Q: A methionine on one helix of the target, cytochrome C554 from Alphaproteobacteria, offers a long, flexible, nonpolar side chain to a nanobody. These are the two sequences.

Target: MKRVATAAAIAAVSIWAAGAASADPAAGREKAAMCQVCHGLDGIGKNPEVPHIAGESEIYLMAQLRAFRSGERQHQQMSIIAQSLSDEDIRDLADYYASIKFEVTVPDY

Starting nanobody: DVQLQESGGGLVQAGGSLRLSCAASGSGSPIHMSGWWRQAPGKEREFVARIWSSGSTHLADSVKGRFTISIDSAENTLALQMNRLKPEDTAVYYCFAIANGLYWGQGTQVTVSS

How do they meet?

A: Every structure and effect on binding here is a model's prediction, with no experiment behind it. Numbering runs sequentially along each chain, without an antibody scheme.

That methionine, target Met34, touches binder His32, Met33, Trp52 and Ile98. On another target helix, Ile80 meets binder Trp37, Leu102 and Trp104, while Ser84 lies against Met33 and Phe47. Binder Arg50 hydrogen-bonds to the backbone of target Ser84 and forms a salt bridge with target Asp89, which also accepts a hydrogen bond from Trp52.

Q: Each trial modifies the best design so far, the parent sequence. What does His58Tyr do in the binder's CDR2?

A: It comes out ahead in the prediction and is carried forward. Histidine touches only target Ser86, whereas tyrosine lies along Ser84, Leu85 and Ser86. The pose shifts, and binder Phe47 reaches target Gln83. The longer aromatic side chain probably covers this helix end and loop more fully.

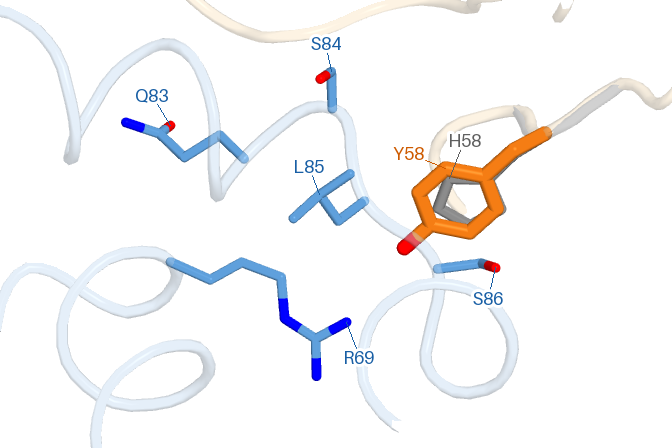
His58Tyr near target Ser84, Leu85 and Ser86, with the old binder laid onto the new pose, the old side chain gray, the new one orange and target residues blue. Dashes in these pictures mark polar contacts in a single prediction; the discussion ignores those that don't recur across predictions.

Q: What about Phe96Tyr + Ile98Phe, both in CDR3?

A: The pair scores level with the parent sequence and is not kept. Phe96 only grazes target Ser84, while tyrosine hydrogen-bonds to it. Phe98 keeps isoleucine's contact with target Met34 and adds Val37 and Ile81, in a shifted pose. These additions do not explain the flat result.

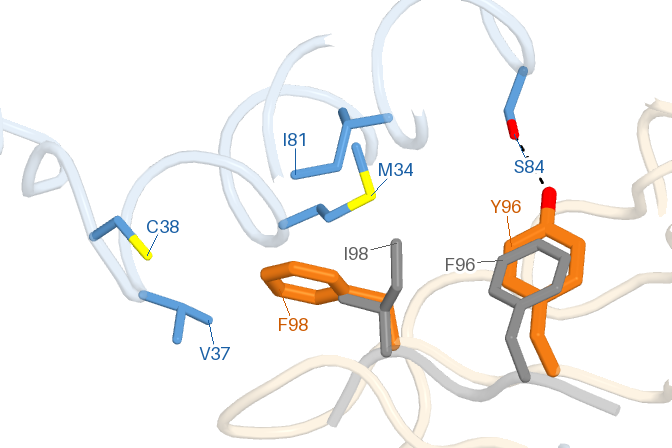
Phe96Tyr + Ile98Phe beside target Met34, Val37, Ile81 and Ser84.

Q: How does Ile31Phe + Arg50Asn, in CDR1 and CDR2, fare?

A: It is predicted to bind far worse, and the model finds no reliable placement for it. Binder Ile31 has no stable target contact to lose, but Arg50 engages target Ser84 and Asp89. Short, neutral asparagine cannot form that salt bridge, a plausible cause, though the phenylalanine may contribute.

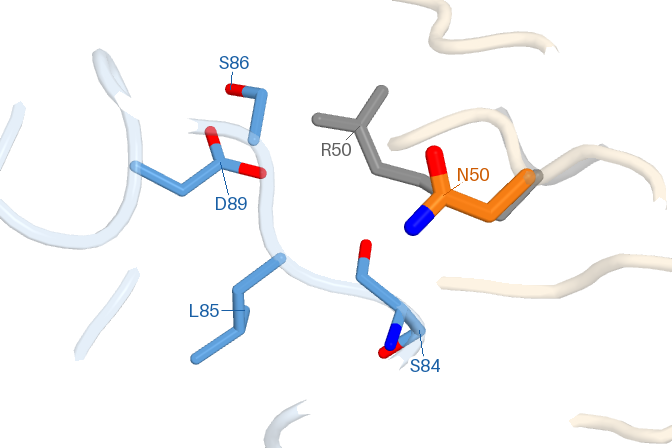
Arg50Asn laid onto the parent's pose near target Ser84 and Asp89.

Q: And Trp52Met in CDR2 + Ala99Ile in CDR3?

A: This scores above the parent sequence, and both substitutions are adopted. Tryptophan rests on target Lys31, Met34 and Asp89, hydrogen-bonding to the last; methionine keeps only Lys31. Ile99 brushes target Val37, where alanine has no lasting contact. As the pose moves, binder Ile98 gains target Ile81 and binder Met33 leaves Ser84. A slimmer side chain at 52 may let the nanobody settle differently, but neither substitution can be credited alone.

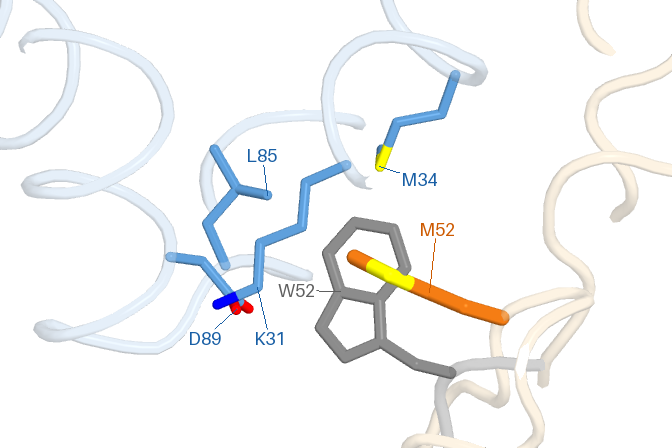
Trp52Met beside target Lys31, Met34 and Asp89.

Q: What happens with Arg50Gly + Ser54Ala in CDR2?

A: The variant falls far behind in the prediction, with no trustworthy pose. In the parent sequence, Ser54 touches target Glu30, and Arg50 holds Ser84 and Asp89. Glycine removes the whole arginine side chain and alanine removes a hydroxyl. The first seems the greater loss, but they are not separated here.

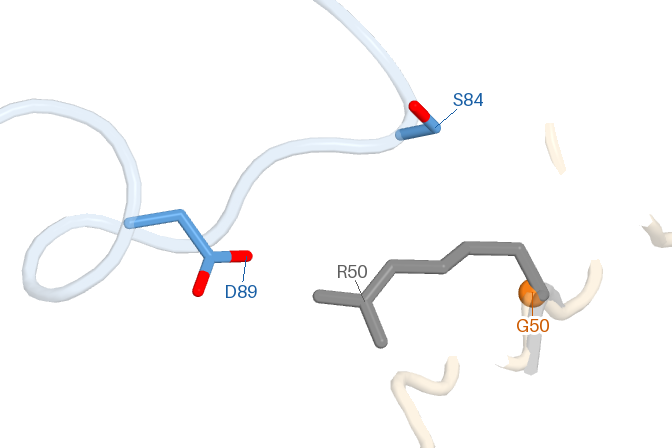
Arg50Gly laid onto the parent's pose near target Ser84 and Asp89.

Q: What does Tyr58Trp do in the same loop?

A: It scores below the parent sequence, so tyrosine stays. Tryptophan retains target Ser86 but gives up Ser84 and Leu85, although binder Met33 regains Ser84. With histidine also reaching only Ser86, tyrosine's shape seems to matter more than ring size.

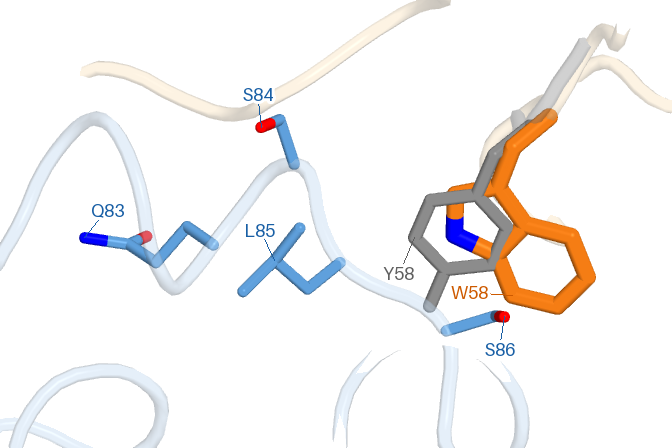
Tyr58Trp beside target Ser84, Leu85 and Ser86.

Q: What comes of Arg50Leu + Ile98Lys?

A: Predicted binding is much worse, and the complex has no dependable arrangement. Leucine cannot reproduce arginine's polar bonds to target Ser84 and Asp89. Lysine brings a charge where Ile98 sits against nonpolar target Met34 and Ile81. Either could be responsible.

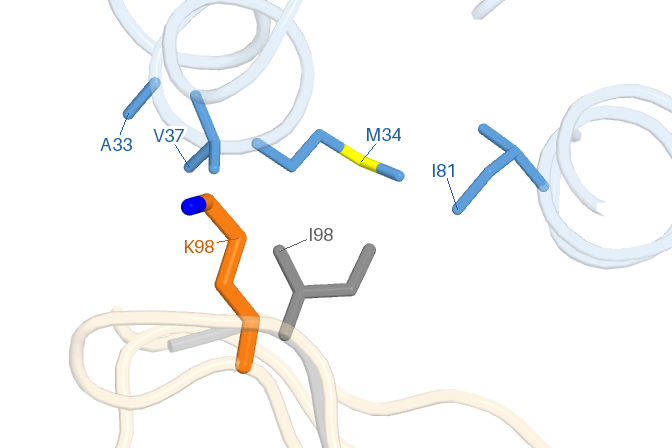
Ile98Lys laid onto the parent's pose near target Met34, Val37 and Ile81.

Q: And Arg50Phe with a CDR3 change, Arg50Phe + Gly101Trp?

A: This scores far below the parent sequence, with no convincing pose. Phenylalanine offers bulk but neither a charge for target Asp89 nor a side-chain hydrogen bond for Ser84. Gly101 only skims target Val37, and tryptophan might crowd that spot or restrict the loop, so the cause remains ambiguous.

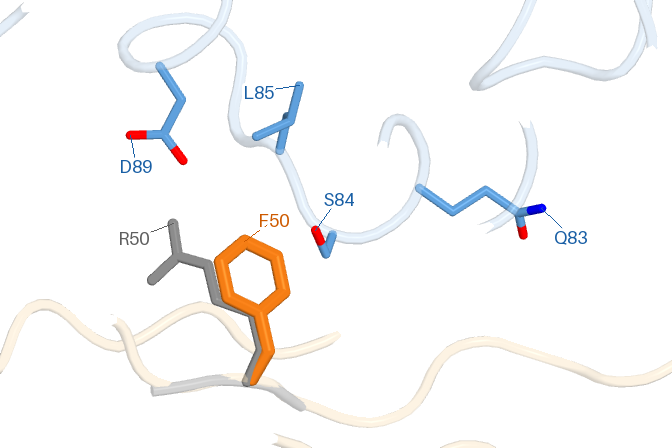
Arg50Phe laid onto the parent's pose near target Ser84 and Asp89.

Q: How does Asn100Asp in CDR3 compare?

A: The prediction is essentially unchanged, and asparagine stays. Both side chains make only glancing contact with target Val37. The position probably lies too far toward the edge for the new charge to matter.

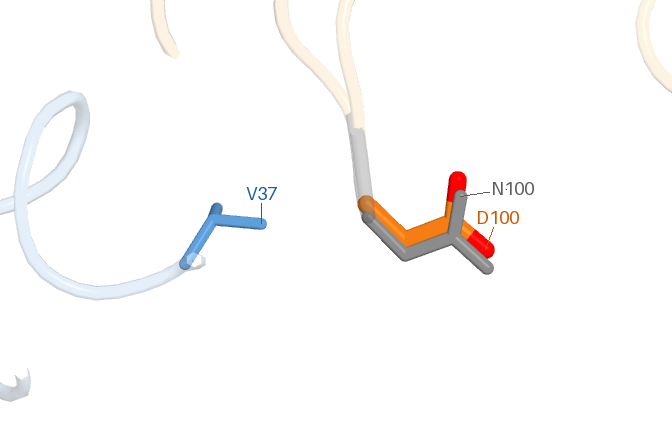
Asn100Asp beside target Val37.

Q: What about Leu102Asn, further along that loop?

A: It is predicted to bind better and joins the parent sequence. Leucine presses against target Ile80 and Ile81, whereas asparagine just brushes Gln77 and Ile81. Binder Phe96 now reaches Ile80, and framework Trp37 trades packing on target Gln83 for a hydrogen bond to it, also contacting Ser84. Binder His32 loses Met34. The benefit may be indirect, with a smaller, polar residue letting its neighbours fit the helix better.

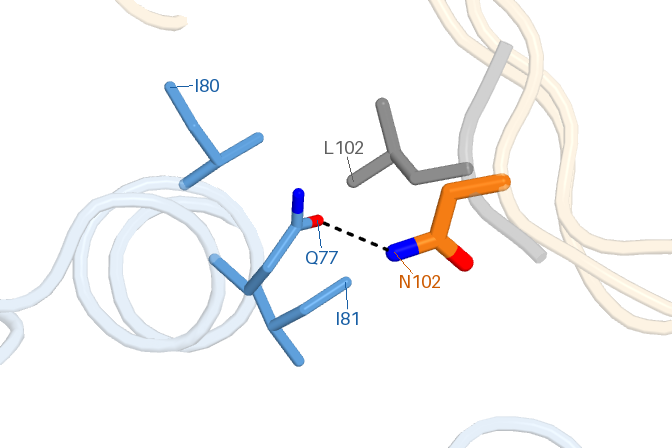
Leu102Asn beside target Gln77, Ile80 and Ile81.

Q: What is the effect of Met52Glu in CDR2?

A: It comes out behind in the prediction and is dropped. Methionine leans on target Lys31; glutamate touches Met34 instead and puts its negative charge near target Asp89. Binder Met33 also loses Met34. Repulsion between the acids is a likely cost, even with a lysine nearby.

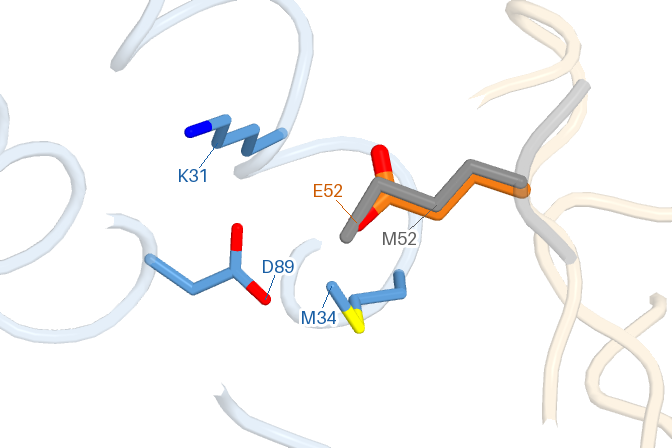
Met52Glu among target Lys31, Met34 and Asp89.

Q: And Ile98Val in CDR3?

A: It scores about the same, so isoleucine remains. Valine, one carbon shorter, keeps target Met34 but no longer reaches Ile81, while binder His32 regains Met34. The loss and gain may offset each other.

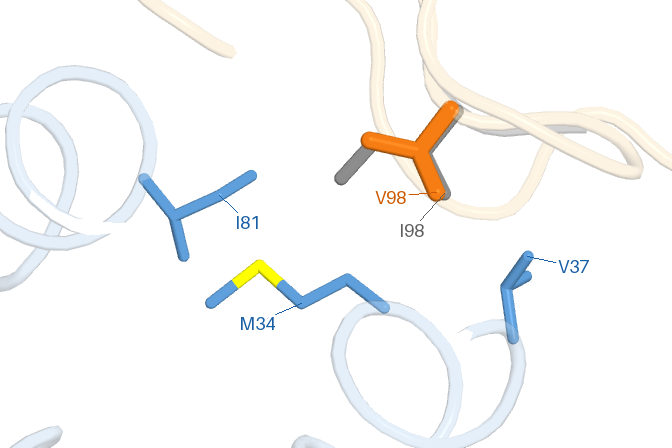
Ile98Val beside target Met34, Val37 and Ile81.

Q: How does Met52Trp + Ile99Ser fare?

A: It lands far behind the parent sequence in the prediction. Tryptophan adds target Met34 and Asp89 to methionine's Lys31 contact, though without its earlier hydrogen bond. Serine, like isoleucine, only grazes target Val37. The pose shifts, and binder Phe96 loses target Ile80. Wider contact at 52 may come at the expense of the fit elsewhere, but serine could also alter CDR3.

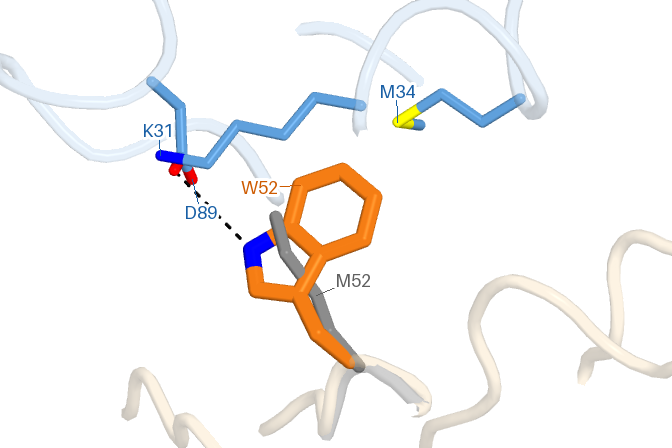
Met52Trp near target Lys31, Met34 and Asp89, with the old binder laid onto the new pose.

Q: What does His32Tyr do in CDR1?

A: Predicted binding hardly moves, and histidine is retained. Histidine touches target Ala33, and tyrosine extends that to Met34 and Val37. The contacts do not reveal why this broader coverage brings no benefit.

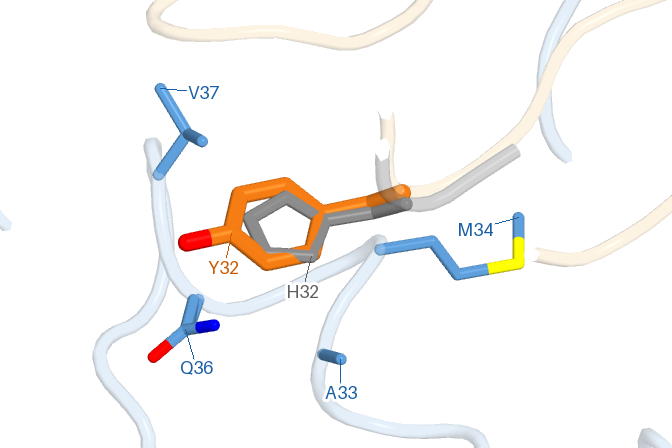
His32Tyr beside target Ala33, Met34 and Val37.

Q: What about Phe96Pro, at the base of CDR3?

A: It scores far below the parent sequence. Phenylalanine covers target Ile80 and Ile81, whereas proline makes no persistent contact. Binder His32 also loses target Ala33, and Ile98 loses Met34. Binder Asn102 picks up Ile80 and a hydrogen bond to the backbone of target Gln76, without making up the deficit. Proline probably both removes nonpolar packing and distorts the strand leading into the loop.

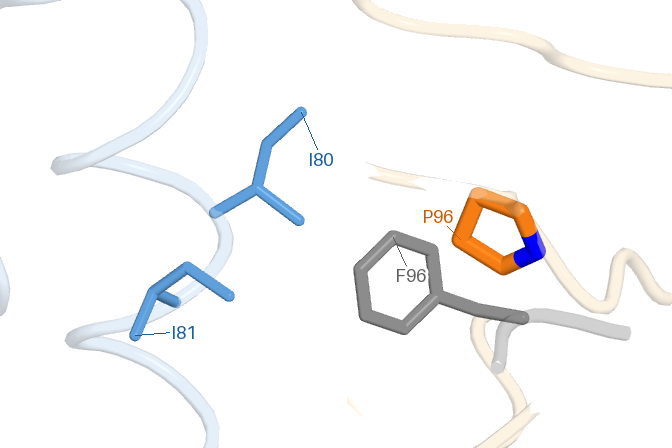
Phe96Pro beside target Ile80 and Ile81.

Q: And Arg50Tyr in CDR2?

A: It is predicted to bind far worse, and no credible pose emerges. Tyrosine can donate a hydrogen bond, but lacks the positive, flexible side chain with which arginine spans target Ser84 and Asp89. Here the substitution stands alone, so it supports the inference that losing arginine also hurts the earlier paired variants.

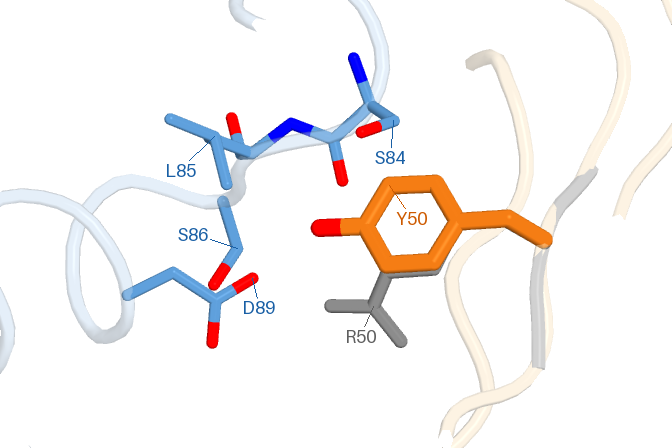
Arg50Tyr laid onto the parent's pose near target Ser84 and Asp89.

Q: Which design is best overall?

A: The one carrying His58Tyr + Trp52Met + Ala99Ile + Leu102Asn. It is predicted to bind far better than the starting nanobody, and its interface is modelled with confidence.

Final nanobody: DVQLQESGGGLVQAGGSLRLSCAASGSGSPIHMSGWWRQAPGKEREFVARIMSSGSTYLADSVKGRFTISIDSAENTLALQMNRLKPEDTAVYYCFAIINGNYWGQGTQVTVSS

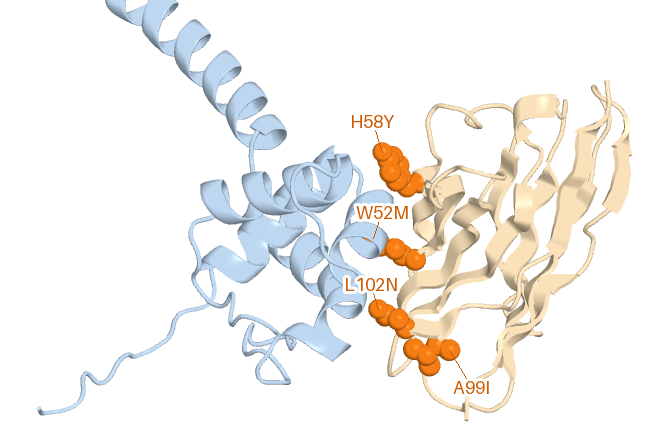
The whole final complex, with the target pale blue, the binder pale orange and side chains that differ from the start as orange spheres.

Q: What does this target want from a binder?

A: The predictions favor arginine at binder position 50, linking the backbone of target Ser84 to Asp89; every variant lacking it loses a reliable pose. They favor tyrosine at 58, over histidine or tryptophan, along target Ser84 to Ser86.

The target's nonpolar patch suits hydrophobic partners: binder Phe96 on Ile80 and Ile81, Met33 on Met34, and isoleucine or valine at 98, also on Met34. The framework takes part too, with Trp37 and Trp104 against target Ile80, Trp37 hydrogen-bonding to Gln83, and Phe47 on Gln83 and Ser84, though none of these is varied.

Around that core, the predictions prefer asparagine to leucine at 102, and methionine at 52 together with isoleucine at 99, a pair whose separate shares are unresolved. Tyrosine at 32 and aspartate at 100 make little difference. They disfavor replacing Arg50, putting proline at 96, placing an acid at 52 near target Asp89, and adding bulk merely to touch more of the target.